The surface this binder covers is a long, mostly helical face of an LXG domain-containing protein from Paenibacillus ferrarius, with a couple of loops mixed in. The binder is an 83-residue minibinder that lays two helices along that face. All structures and binding effects here are computed, not measured, so they may be mistaken.

Target: MVANLSSFPNQIDAFTLKTEIQASDVPLIQRFQELKLKSSRIPSEETELANLTNQLRSKLIAADEWNKFQDALVNMEQFLTTNITGYVATKQNEINATKDAALTLIEQKKNNIIAYMDGTTAGAIRNDMGDLTTLTTTDKTSLVNAIKEVKANIEILYWMGV

Starting binder: GSKNMSEAEIEEAIRRIIREALDEFLKEGNEAIDEYERQLAALLGDDDSVEKYKEARNEFLRKAFKLLRKKMAKVAKGIAALI

Backbone model:
Amino acid sequence: MVANLSSFPNQIDAFTLKTEIQASDVPLIQRFQELKLKSSRIPSEETELANLTNQLRSKLIAADEWNKFQDALVNMEQFLTTNITGYVATKQNEINATKDAALTLIEQKKNNIIAYMDGTTAGAIRNDMGDLTTLTTTDKTSLVNAIKEVKANIEILYWMGV
Amino acid sequence: GSKNMSEAEIEEAIRRIIREALDEFLKEGNEAIDEYERQLAALLGDDDSVEKYKEARNEFLRKAFKLLRKKMAKVAKGIAALI
Repeated sequence: MVANLSSFPNQIDAFTLKTEIQASDVPLIQRFQELKLKSSRIPSEETELANLTNQLRSKLIAADEWNKFQDALVNMEQFLTTNITGYVATKQNEINATKDAALTLIEQKKNNIIAYMDGTTAGAIRNDMGDLTTLTTTDKTSLVNAIKEVKANIEILYWMGV
Repeated sequence: GSKNMSEAEIEEAIRRIIREALDEFLKEGNEAIDEYERQLAALLGDDDSVEKYKEARNEFLRKAFKLLRKKMAKVAKGIAALI
């Protein structure tokens, strides 16, 4: 008998339901095995084997059923490979986009904080230094140079003995 | 790492995970059906053998479903690791 292979995913596969093996089945199973193990069978024996195969389909596991099940698993591999790749790629892209957006936001907030601190710190330093244009020293643009000038002038006065 | 994969790399990873799990299942499943058939053949001539036939079929079915569950779990874990 030609085995029916899996139709998945075009159709849901059908398999024979199994029933409990009973003592009354044993003579049929024994005859079935006897015929199966023969190296050659006459036409009446081929017919008998086919009939026993059908009779015992709910009792034994047939190789054609197992082949159909294995073929269904191969078909599921092809189906899963084809149909899940896009989903995985989409989810990876969504996760990476969310990560990149979060990192961008973090960097932006960092830069805003630095700019705020720099502006406030620069303003505080200018207030502490005072208005340099009111200095009466020759150089009004450098406090260090202004102090050096004052020190030099004080040293001149000391040497003059005043 | 694995989360910067192209779609082609993802497809290949999924194909490999599934292929390895199914190849192992198909090999072990073929061994299981061969053992089942050997057990049936060994019972030829044993007229008082109904429980032996029941056990042979039940042993095959238990092994087949255990193998399937193991392989499905392996595939699920492998695909989850890609996400």

Each mutant is compared with the running best, initially the starting binder. Substitutions always refer to the binder.

K54F is likely to be strongly detrimental to binding. In the binder's second helix, K54 lies against target loop residues E20 and I21 and forms a salt bridge with E20. Phenylalanine has no charge to offer that carboxylate, and the mutant cannot be reliably placed on the target.

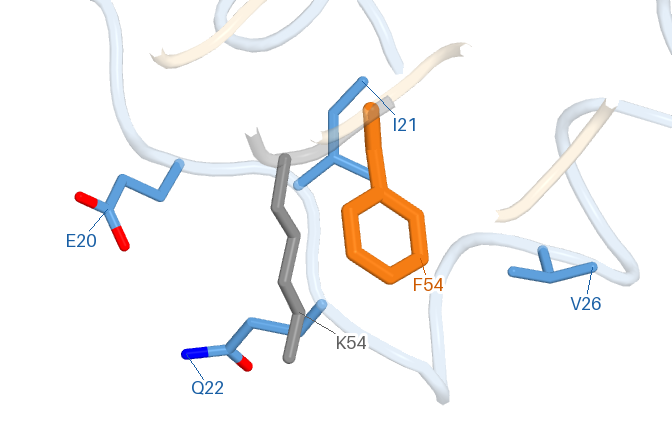
K54F near target E20, I21, Q22 and V26, with the old side chain gray, the new one orange and target residues blue. Dashes in these pictures mark polar contacts in a single prediction; some don't hold up in repeat predictions, and the text doesn't count them.

For G45A, the prediction is essentially no effect. This glycine, in the loop between the binder's helices, hydrogen bonds through its backbone to target Q30. Alanine keeps no consistent contact, and binder Y53 also loses its bond to Q30. New packing of binder L40 on target Q33 may compensate.

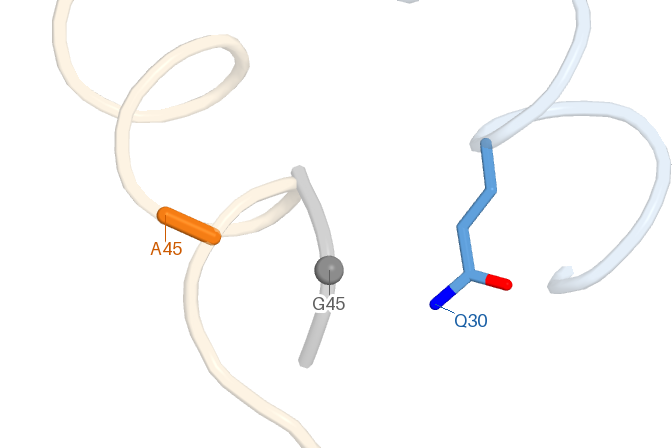
G45A beside target Q30.

K54V yields a much looser predicted binder, again without a trustworthy bound structure. Since a small branched side chain fares as poorly as a large aromatic one, the likely problem is losing lysine's reach and charge beside target E20. Lysine stays.

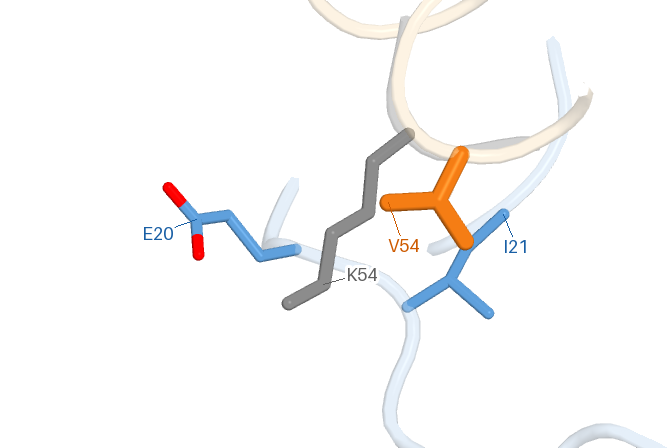
K54V with target E20 and I21.

When L43H is introduced, modelled binding holds steady. This position ends the first helix and bonds to target Q30 through its backbone, which histidine does just as well. A few contacts appear elsewhere, including binder S49 to Q30, without a clear benefit.

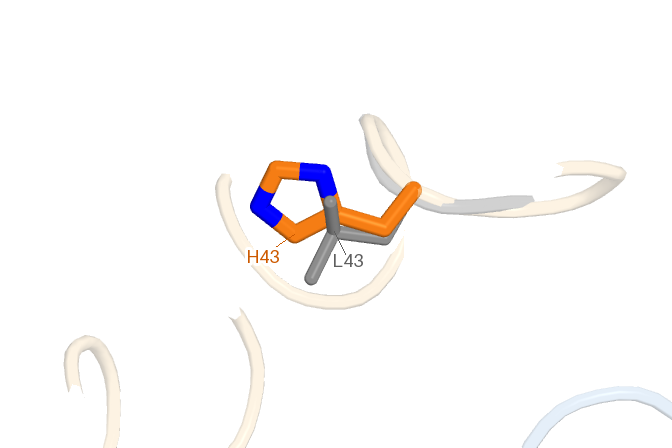
L43H, with no target residue close enough to draw.

N4Y is expected to leave binding as it is. Near the binder's N-terminus, asparagine only grazes target N96, whereas tyrosine rests against it and hydrogen bonds to target D100. Contacts from a potentially mobile tail may be worth little.

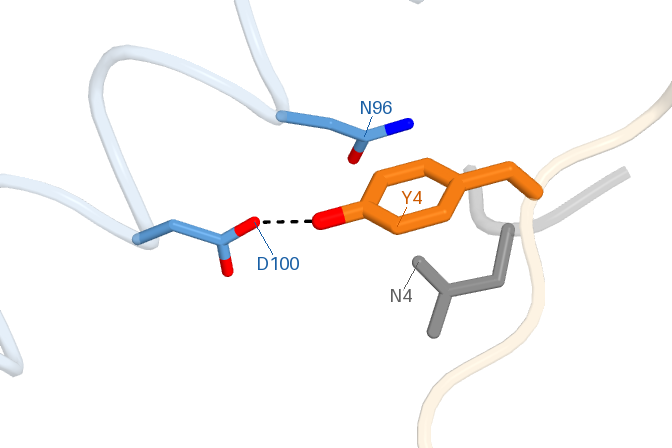
N4Y with target N96 and D100.

With A41H + V50M, predicted affinity stays level. Histidine in the first helix only brushes target Q33, much as alanine does. Methionine in the second covers the same target patch as valine: I21, Q22, A23 and V26. Neighboring binder Y53 and K54 lose some packing, and neither substitution is kept.

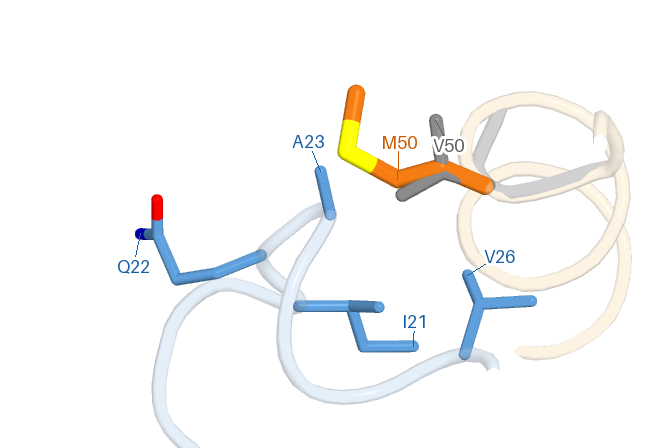
V50M with target I21, Q22, A23 and V26.

Y36F is likely to be very damaging to binding. Binder Y36, in the first helix, packs against target I61 and hydrogen bonds to its backbone. Phenylalanine removes only the hydroxyl, yet no dependable complex emerges. That suggests the bond to this target loop is an anchor the ring alone cannot replace.

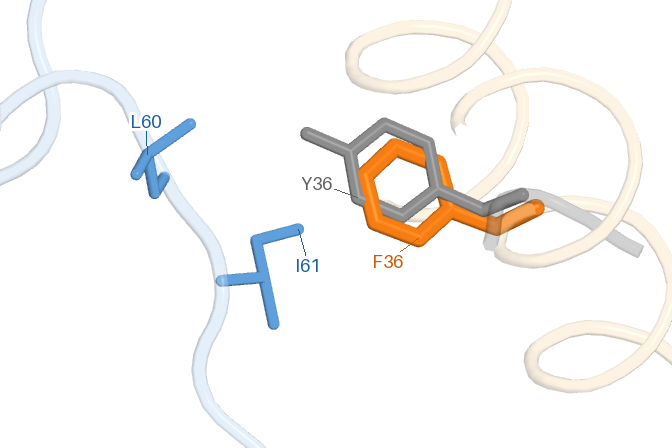
Y36F beside target L60 and I61.

L26Q has no appreciable predicted effect. Leucine and glutamine both lie against target Q70 from the first helix. With a polar partner, this spot apparently has no special need for a hydrophobic side chain.

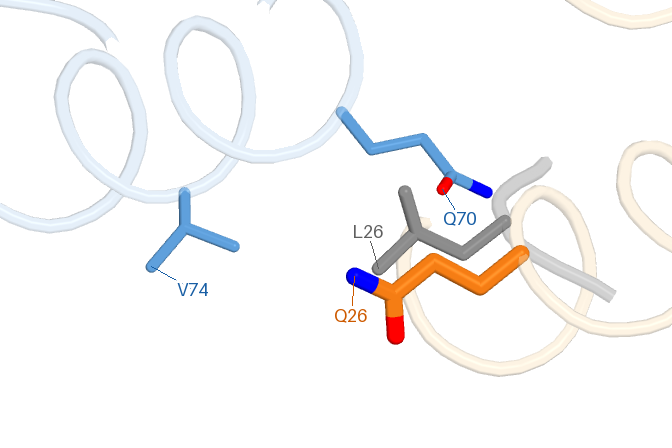
L26Q with target Q70 and V74.

A64V yields a tighter binder in the prediction. Alanine in the second helix already touches target W66, and valine's extra methyl groups plausibly fit the indole more snugly. Farther away, binder E7 and I14 pick up packing on target T85 and T81, respectively. A64V joins the running best.

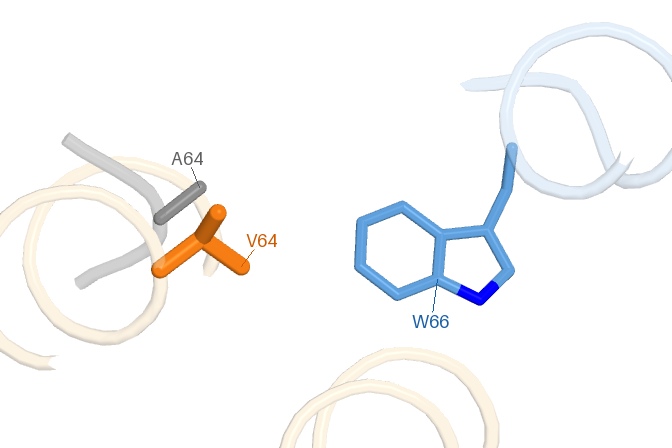
A64V against target W66.

When A41V is added to that design, computed binding barely moves. Binder A41 now rests on target L37, and valine does the same. Here a bigger hydrophobic group brings no evident gain, even with a new bond from binder N4 to target N96.

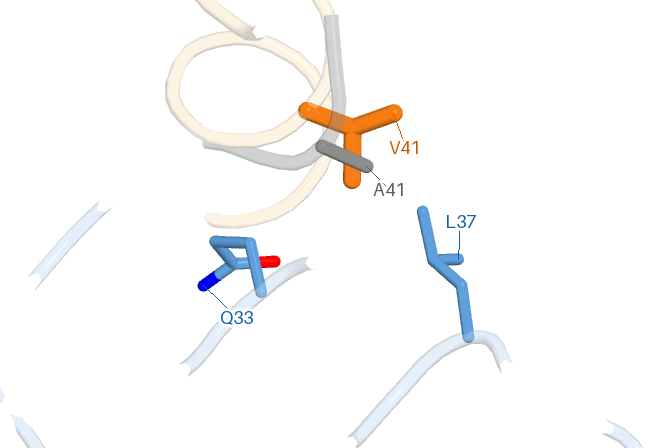
A41V with target Q33 and L37.

E37I is predicted to leave binding unchanged. Binder E37, in the first helix, forms a salt bridge with target K36, while isoleucine finds no lasting partner. Either that bridge contributes little or gains elsewhere offset it, such as binder L40's backbone bond to target Q33.

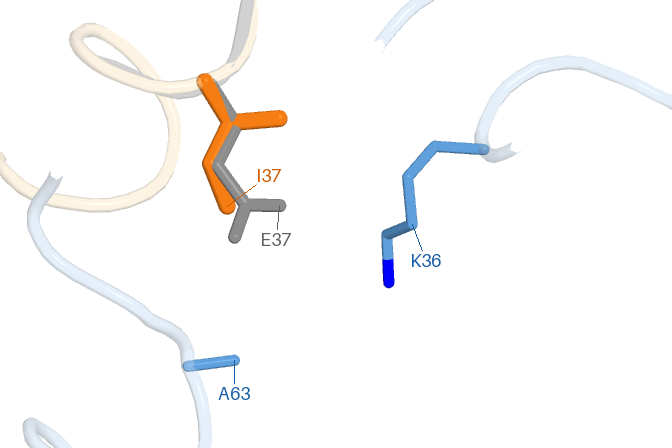
E37I with target K36 and A63.

With I83L, expected affinity holds steady. The binder's C-terminal residue packs on target V88 either way, so the exact branching seems unimportant.

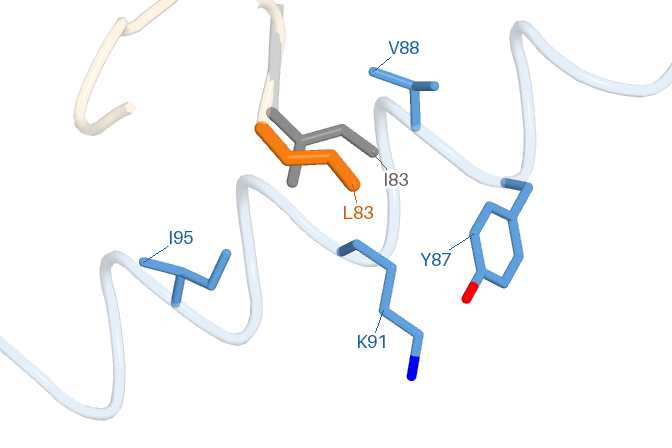
I83L with target Y87, V88, K91 and I95.

K71D is likely to benefit binding. Lysine in the second helix has no stable target contact, and aspartate puts a negative charge near target E77, which would normally be unfavorable. Binder R19 also loses a salt bridge to E77, and binder I14 and I33 lose some packing. However, binder L68 and I79 gain hydrophobic contacts with target L73 and L80, respectively. The helix may be seating better, though the local contacts do not explain the gain. K71D is carried forward.

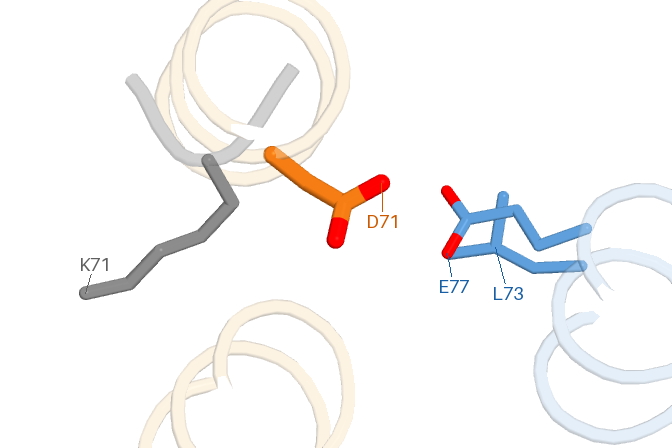
K71D near target L73 and E77.

For R57G, the prediction is unfavorable. From the second helix, arginine hydrogen bonds to the backbones of target T19 and K59 and packs on target I21, K59 and I61. Glycine only skims I61. Losing this link between two target loops probably explains the decline, and glycine may also weaken the helix. Arginine stays.

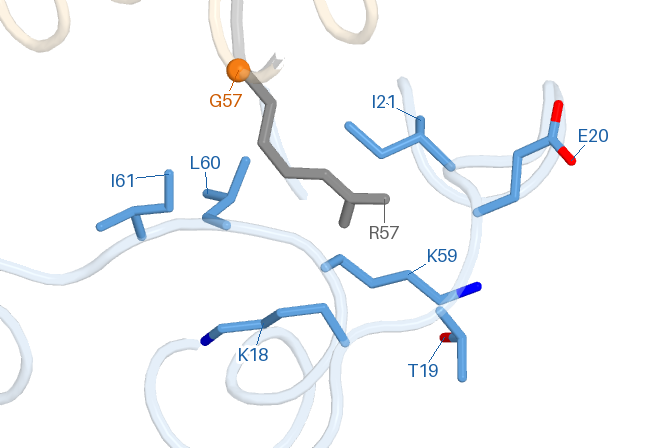
R57G with target T19, I21, K59 and I61.

I18E + I33Y yields a tighter modelled binder. Both sit in the first helix. I33 touches only target W66 at this stage, while tyrosine spreads across target I61, A62, A63 and W66 and hydrogen bonds to the backbones of I61 and A63. E18 retains isoleucine's packing on target E77 and adds a bond to target T81, but brings like charges together. Tyrosine's fit is an appealing explanation, yet neither substitution is tried alone, so the credit belongs to the pair. Both enter the running best.

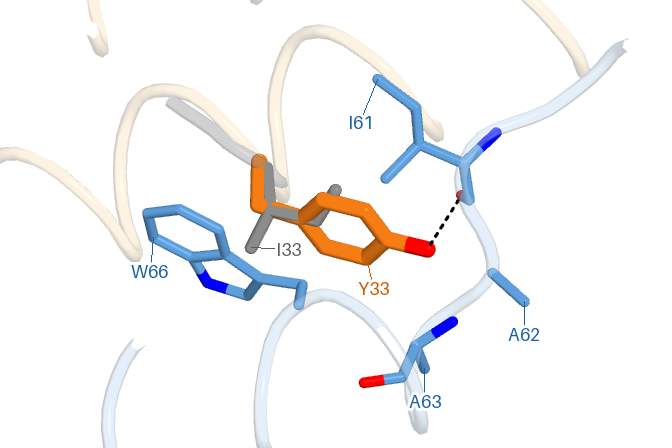
I33Y with target I61, A62, A63 and W66.

When I10L + I83M is introduced, predicted binding stays about the same. Leucine in the first helix keeps isoleucine's contacts with target T85, V88 and A89 but drops Q92. Methionine at the C-terminus reaches beyond target V88 to Y87 and K91, while binder I79 loses target L80. The gains and losses may cancel, and the pair is not kept.

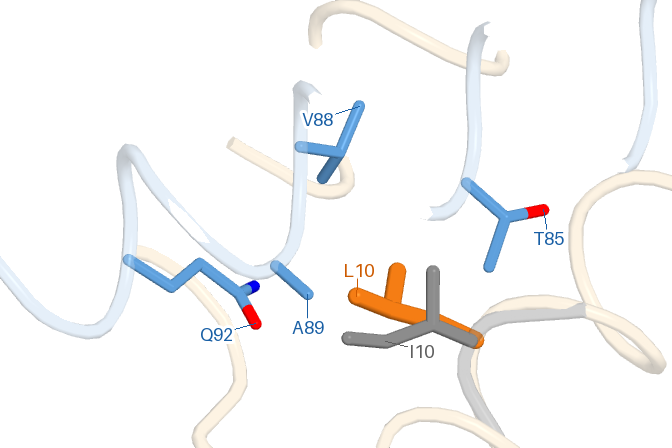
I10L with target T85, V88, A89 and Q92.

The best design overall is I18E + I33Y + A64V + K71D. It is predicted to bind far better than the start, with a confidently modelled interface.

Final binder: GSKNMSEAEIEEAIRRIEREALDEFLKEGNEAYDEYERQLAALLGDDDSVEKYKEARNEFLRKVFKLLRKDMAKVAKGIAALI

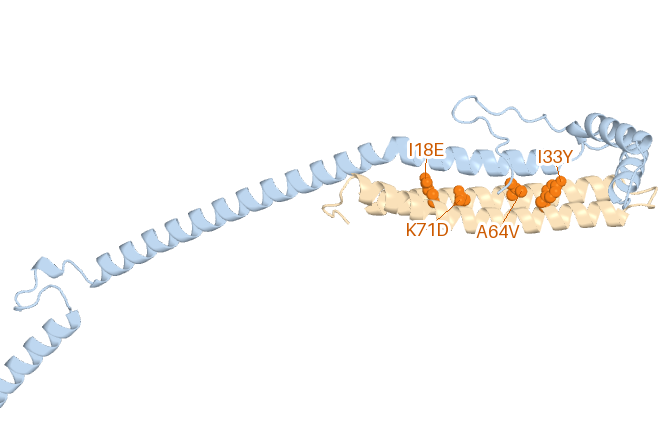
The final complex, with the target pale blue, the binder pale orange and side chains that differ from the start as orange spheres.

So what does this target want? The predictions favor long or polar side chains that engage its loops: binder K54 for the charge of target E20, R57 for the backbones of target T19 and K59, and Y36 for the backbone of target I61. Avoid making position 54 hydrophobic, stripping position 57 to glycine or removing the hydroxyl at 36.

Around target W66, the predictions favor fuller packing, with valine at binder position 64, which also reaches target F69 in the final complex. They favor tyrosine at 33 as well, at least together with E18. Binder D71 and E18 belong to improved designs despite sitting near target E77, which is no reason to seek out like charges.

Hydrophobic residues at binder positions 10, 50 and 83 cover the ends of the interface and tolerate the similar replacements tried. Positions 4, 26, 37, 41, 43 and 45 also accept the substitutions tried with little predicted change, so an extra contact there should not be assumed to mean tighter binding.